Student: How does a binder grip a site where greasy helical side chains lie among charges of both signs? The target is a DUF4065 domain-containing protein from Alphaproteobacteria, and the binder is a nanobody, numbered sequentially rather than by an antibody scheme.

Target: MSDFKIEEVINIIQDAGGKIVGRTRLQKIAYLLTATGLDGNFSFSYKHYGPFSETLASSAEIGALVGKLNEVQKQTSWGGTYSIYTADENAQEKDHSARSMLASIASDSNSIELELAATAVFLAYEGYEDAWEETAQRKPEKASPEHLENAKTLLKKLATVSVPRPLPTTLLN

Starting binder: QLQLVESGGGLVQAGGSMRLSCAASRNVVGYRMGWHRQAPGKQRELVAKIFLGLGNYADSVKGRFTISRDNTKNTVYLQMNSLKVEDTAVYYCAAFDLEYDYDYWGQGTQVTVSS

In silico complex, binder last:
């Protein structure tokens, strides 16, 4: 229990407005907070859906199991499932303005485009010369020209937030 | 590719006990495991889940049902005590892969509680 970062997960959900739809979205919001220096509680490595923190995933599951945060699973009409995370807005201050702005922009974005944007940021920090091209090569089914352009636009929106560690300028053109 | 096979269901009288088993085709240590049920004409509902040794239960079964797992046998159990007619349903085992955000489901086992 004490080794999990449950309160830190709750803080991220609250920064996003108290509700995050999807485990992948939670991961990418947390990654972008980490990459920009707004959070430091989770370590990320590259996995199937891009940057992923095992500690974040475990902390969210444990937090839901012990009732400190709420997780509801929904079924899609296609037979898949997704999770909705909620946290009580009254329990935490929502005025971390940089965290709230960044988390809200990311939370309101298209999930494919958020994944592409977070992947590009991760790959840029890994030293790839053309992180957008590498992102497209790794995610060919998701990286349509329209999705890539929208992911670039999303990253430009995120870059308007004043953060301790600015996003890589090579991704912003 | 992960296969889950439930067993142990059947007919039991109200007040009785029954243990369901869910055998996984490979190691499921990092998975959140769970049991769901679907009564006739109702939506599938969560009964119990377990992750890293911590269990959570639907209010309707708290104190009567216990979820457990034996990772050496790749098996998850649901011990059902003080069974009620309302517990009659098809019970499904589920394994959730947190990394790939994907659920695997068993075929289900029927539990019928008679008065």

Tutor: It has to cover nonpolar surface without stranding charges away from water. Every structure and outcome here is inferred from a computer prediction, not measured. The starting binder, our first running best, has no reliably modelled position on the target.

Student: Should L54→D in CDR2 with F96→Q in CDR3 be considered a gain-of-binding variant?

Tutor: No, it is predicted to lose binding. Two hydrophobic side chains turn polar, but neither design docks convincingly, so contacts cannot explain the loss.

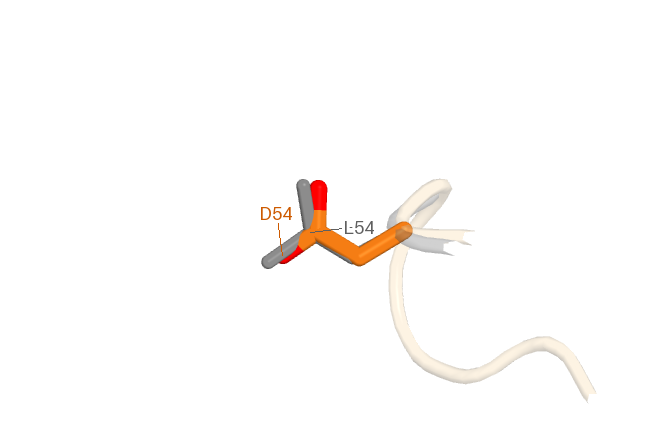
L54→D, with the old binder overlaid on the new pose; close-ups show old side chains gray, new ones orange and target residues blue, though none is near enough here. The close-ups each come from a single predicted structure, whose polar contacts are dashed; the text goes by what most predictions agree on, which may be fewer bonds.

Student: How does Y100→L in CDR3 fare against the running best?

Tutor: It fares worse in the prediction. An aromatic ring and its hydroxyl go, but the placement stays too uncertain to say why that matters.

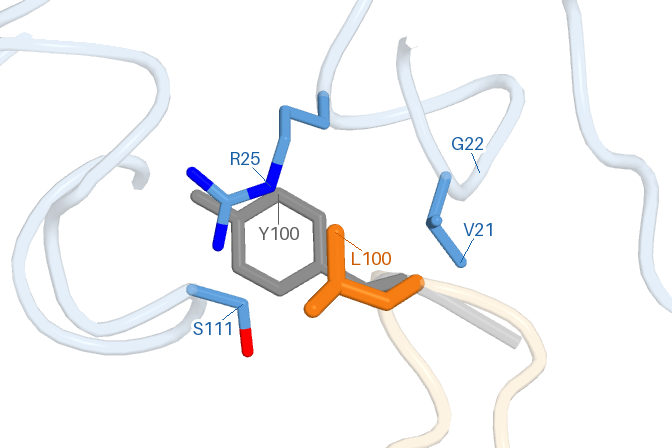
Y100→L, with the old binder overlaid on the new pose, near target V21, G22, R25 and S111.

Student: What is the expected effect of L98→H with Y100→M?

Tutor: They are expected to diminish binding. CDR3 takes on a polar ring and a flexible thioether, again with no dependable contacts to interpret.

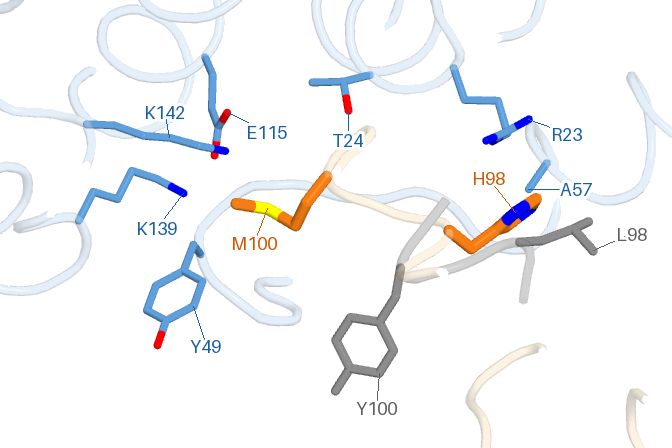
L98→H and Y100→M, with target residues including R23, T24, Y49 and A57.

Student: How do F51→I, L54→I and D103→L together compare with the running best?

Tutor: They probably underperform it. Putting branched isoleucines in CDR2 and removing a CDR3 charge leaves the docking unresolved, so the starting binder stays.

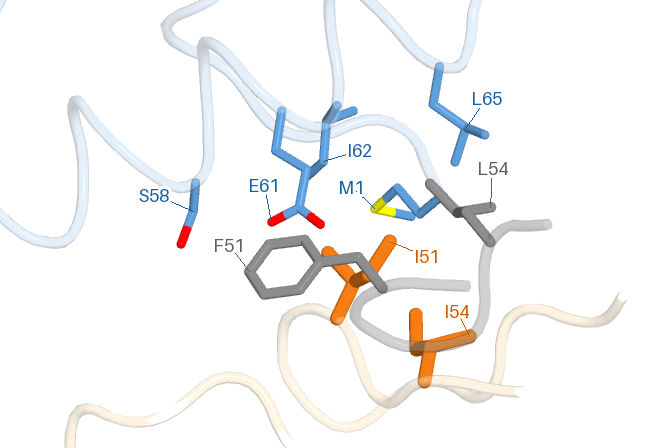
F51→I and L54→I, with target M1, S58, E61, I62 and L65.

Student: What is the net effect of L54→Y?

Tutor: A large net gain in predicted binding. With leucine there is no trustworthy placement, whereas the tyrosine lies against target M1 and the helical residues I62, L65 and V66. Its broad ring plausibly covers this hydrophobic patch well enough to anchor CDR2. Y54 is carried forward in the new running best.

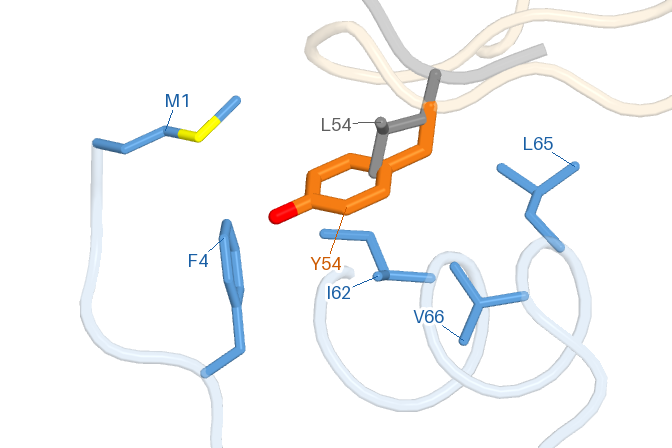
L54→Y, with target M1, F4, I62, L65 and V66.

Student: Are L52→P, F96→P and Y100→S expected to increase affinity?

Tutor: No, a large decrease is expected. In the running best, binder L52 touches target F4 and I62, binder F96 meets target R23, and binder Y100 meets target H48. The variant has no settled position. Prolines may distort the loops and serine offers little surface, but their effects cannot be separated.

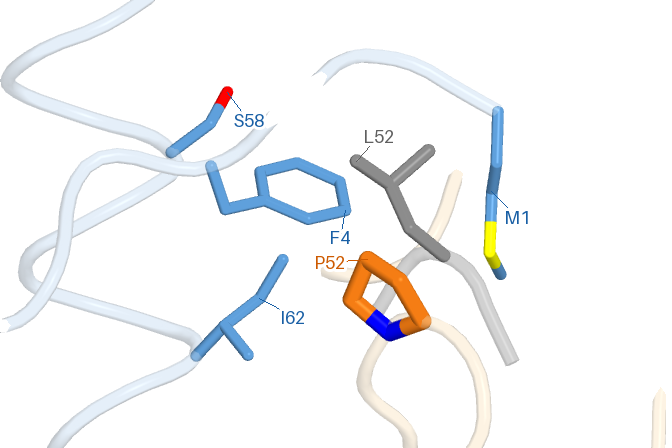
L52→P, overlaid on the earlier design's pose, with target M1, F4, S58 and I62.

Student: Does Y54→F with D101→N count as a gain-of-binding variant?

Tutor: No, it loses predicted binding. Phenylalanine still covers target I62, L65 and V66 but no longer reaches M1. Asparagine stays against target R23 but cannot form aspartate's salt bridge with it. The missing hydroxyl, the missing charge or both could be responsible.

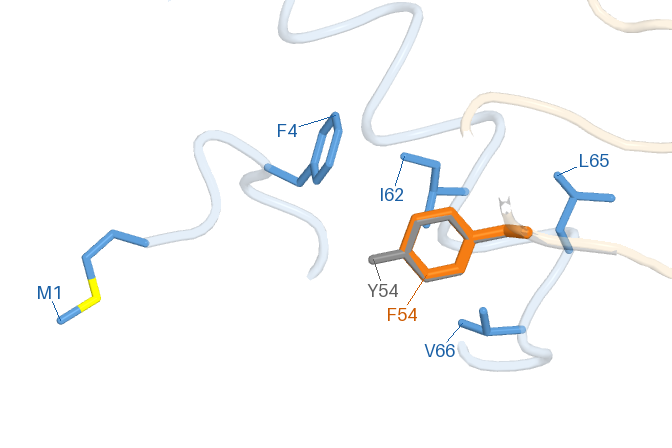
Y54→F, with target M1, F4, I62, L65 and V66.

Student: How does R32→S in CDR1 fare?

Tutor: About equally, by prediction, so R32 stays. The arginine forms a salt bridge with target E61 but sits near the like-charged target R23. Serine hydrogen-bonds to E61 instead, while binder K49 picks up salt bridges to target E61 and E71 and itself comes near R23. Binder L52 also loses touch with target F4. These exchanges may roughly cancel.

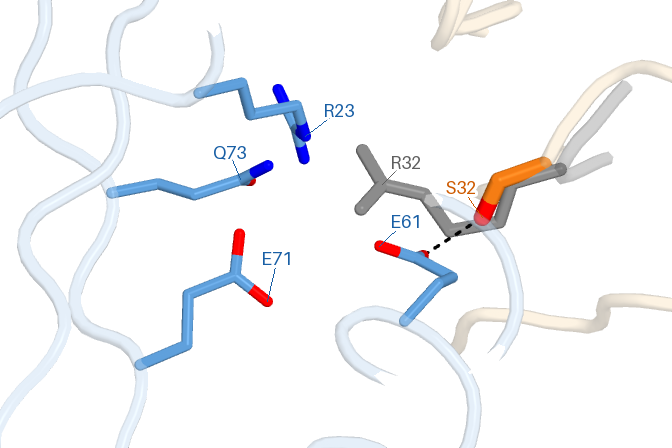
R32→S, with target R23, E61, E71 and Q73.

Student: What effect should I expect from G55→V, F96→D and L98→H?

Tutor: They are expected to diminish binding greatly. Beforehand, binder G55 grazes target L65, binder F96 rests on target R23, and binder L98 lies against target A57 and E61. Afterwards no reliable arrangement remains. Aspartate might seem a natural partner for arginine, but losing two hydrophobic CDR3 side chains may outweigh any attraction, and valine could also strain CDR2.

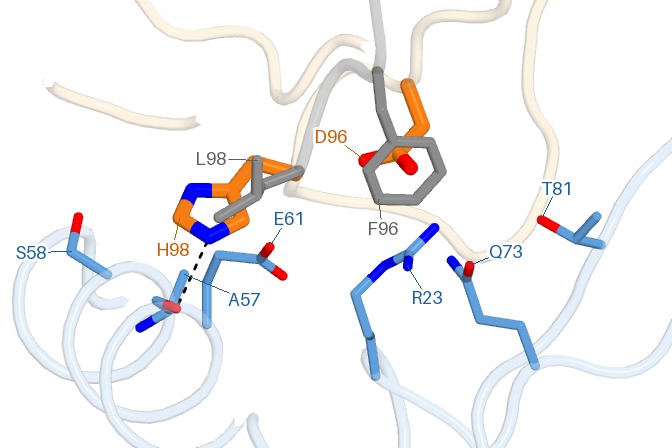
L98→H and F96→D, with target R23, A57, S58, E61, Q73 and T81.

Student: How would you evaluate F96→L against the running best?

Tutor: It probably matches it, and is not kept. Leucine leans on target R23 as phenylalanine does, which suggests that this contact needs no aromatic ring. Binder K49 gains a salt bridge to target E71, without evident overall benefit.

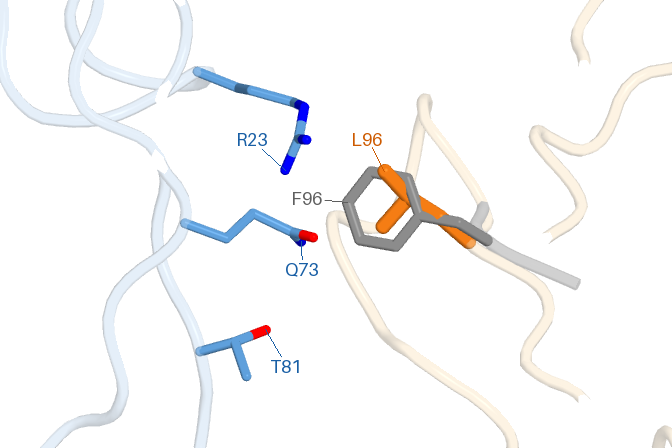
F96→L, with target R23, Q73 and T81.

Student: What is the net effect of R32→K with F96→Q?

Tutor: A large net loss in modelled binding. The running best pairs R32 with target E61 and F96 with target R23, whereas this variant cannot be placed with confidence. Since serine is tolerated at binder position 32, the polar glutamine is a reasonable suspect, although neither substitution appears alone.

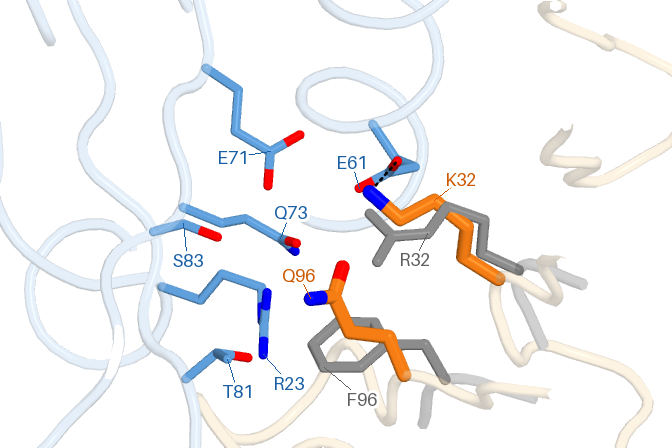
R32→K and F96→Q, with target R23, E61, E71, Q73, T81 and S83.

Student: Is R32→Y with L98→H expected to raise affinity?

Tutor: No, a steep decrease is expected. Both original residues touch target E61, the leucine also touches target A57, and the docking becomes uncertain once they change. Tyrosine may crowd this charged region, or histidine may be a poor replacement for leucine's nonpolar surface.

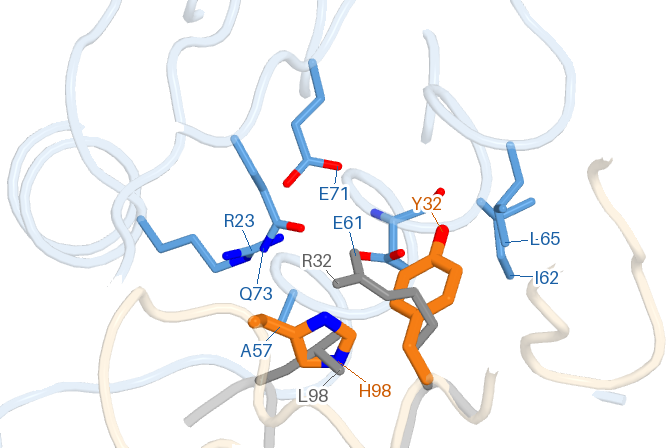
R32→Y and L98→H, overlaid on the earlier design's pose, with target residues including R23, A57, E61 and E71.

Student: Should G55→T, F96→L and Y102→A together be considered a gain-of-binding variant?

Tutor: Yes, it is predicted to gain binding, and all three are carried forward. Their own contacts explain little: threonine only brushes target L65, as glycine does, leucine stays on target R23, and neither residue at binder position 102 makes lasting contact. Elsewhere, binder K49 gains a salt bridge to target E71, binder F51 reaches target L65, and binder D103 hydrogen-bonds to target T81. The loops may be settling differently. F96→L alone is neutral, so the gain seems to need at least one of the other two.

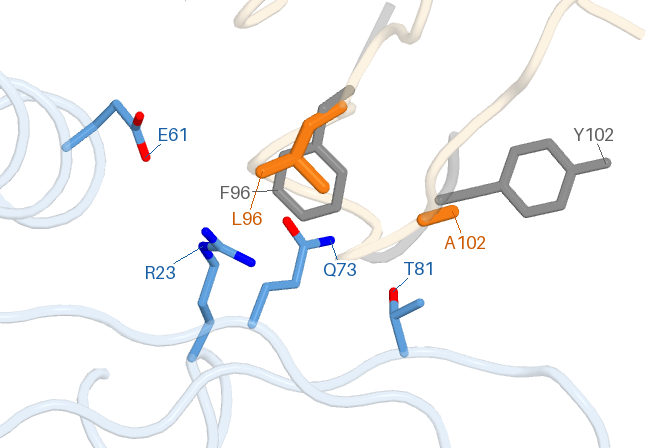
F96→L and Y102→A, with target R23, E61, Q73 and T81.

Student: How does the variant with R32→H, K49→L and Y54→I fare?

Tutor: It fares far worse in the prediction. In the running best, R32 forms salt bridges with target E61 and E71 and a hydrogen bond with Q73. Binder K49 also pairs with target E71 and touches L65, while binder Y54 covers target I62, L65 and V66. The variant finds no convincing position, perhaps because it gives up both positive charges and the aromatic anchor at once.

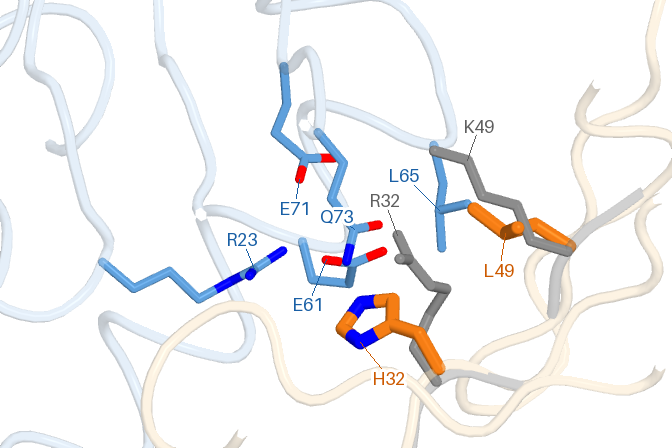
R32→H and K49→L, overlaid on the earlier design's pose, with target R23, E61, L65, E71 and Q73.

Student: How does L98→W with Y100→L compare with the running best?

Tutor: It probably outperforms it, and both substitutions are kept. Where binder L98 touches target A57 and E61, tryptophan nestles among target R23, L26, F52, A57, A60 and Y85 and hydrogen-bonds to E61. An indole suits such a spot, offering a wide nonpolar face and an NH donor. Binder L100 retains tyrosine's contact with target H48. Meanwhile, binder R32 is no longer close to target R23, and binder F51 leaves target L65.

The contacts point to tryptophan, but no variant isolates it. Y100→L alone does worse in the starting binder, so its effect may depend on context or be outweighed here.

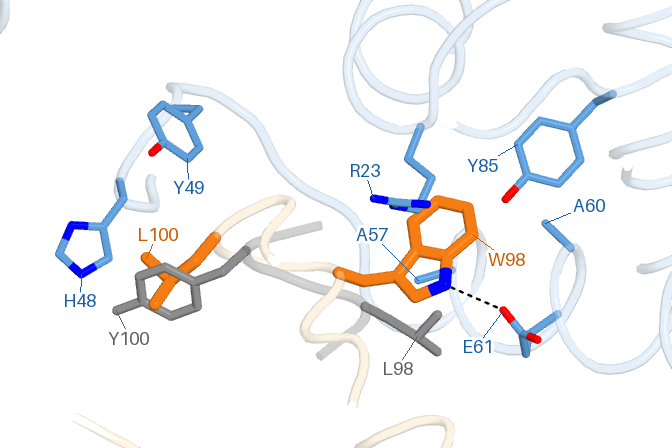
L98→W and Y100→L, with target R23, H48, Y49, A57, A60, E61 and Y85.

Student: What is the net effect of F51→R, Y54→V and W98→H?

Tutor: A large net loss in predicted binding. Binder F51 lies along target S58, E61 and I62, binder Y54 covers target F4, I62, L65 and V66, and binder W98 occupies the spot just described. With a charged residue and two smaller ones in their places, no dependable complex emerges. Lost aromatic surface is a likely cause, though each substitution's share is unknown.

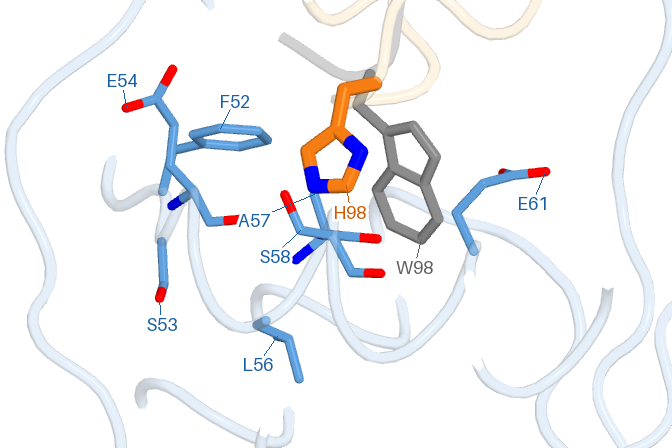
W98→H, overlaid on the earlier design's pose, with target residues including F52, A57, S58 and E61.

Student: Which design ranks highest overall?

Tutor: The one carrying L54→Y, G55→T, F96→L, L98→W, Y100→L and Y102→A. It is predicted to bind far better than the starting binder, with a confidently modelled interface.

Its sequence: QLQLVESGGGLVQAGGSMRLSCAASRNVVGYRMGWHRQAPGKQRELVAKIFLGYTNYADSVKGRFTISRDNTKNTVYLQMNSLKVEDTAVYYCAALDWELDADYWGQGTQVTVSS

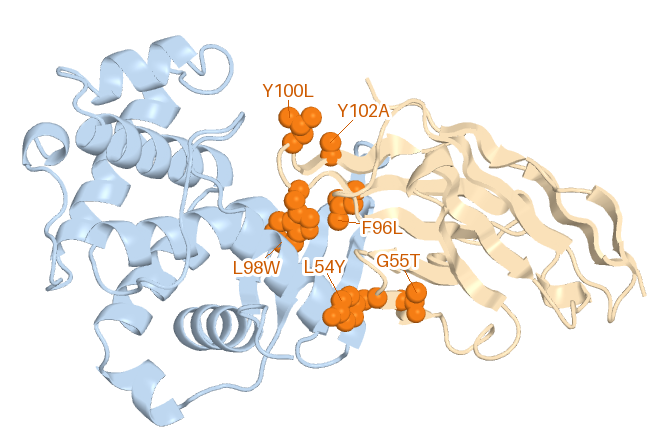
The whole final complex, with the target pale blue, the binder pale orange and side chains that differ from the start as orange spheres.

Student: So what does this target want from a binder?

Tutor: The predictions favor large aromatics at binder positions 54 and 98: tyrosine over the hydrophobic patch around target I62, L65 and V66, and tryptophan beside target A57, F52 and Y85. The evidence is cleanest for the tyrosine. Binder F51 adds helix contact, while leucines at binder positions 96 and 100 suffice against target R23 and H48.

Around these, they favor complementary polar groups. Binder R32 and K49 face the acidic patch of target E61 and E71, although serine is tolerated at 32 in an earlier background. Binder D101 pairs with target R23, and binder D103 hydrogen-bonds to target T81.

They argue against polar residues or proline at binder position 96, histidine at 98, and smaller aliphatic or acidic residues at 54. Most of those warnings come from combined substitutions, so they apply less firmly to any single position.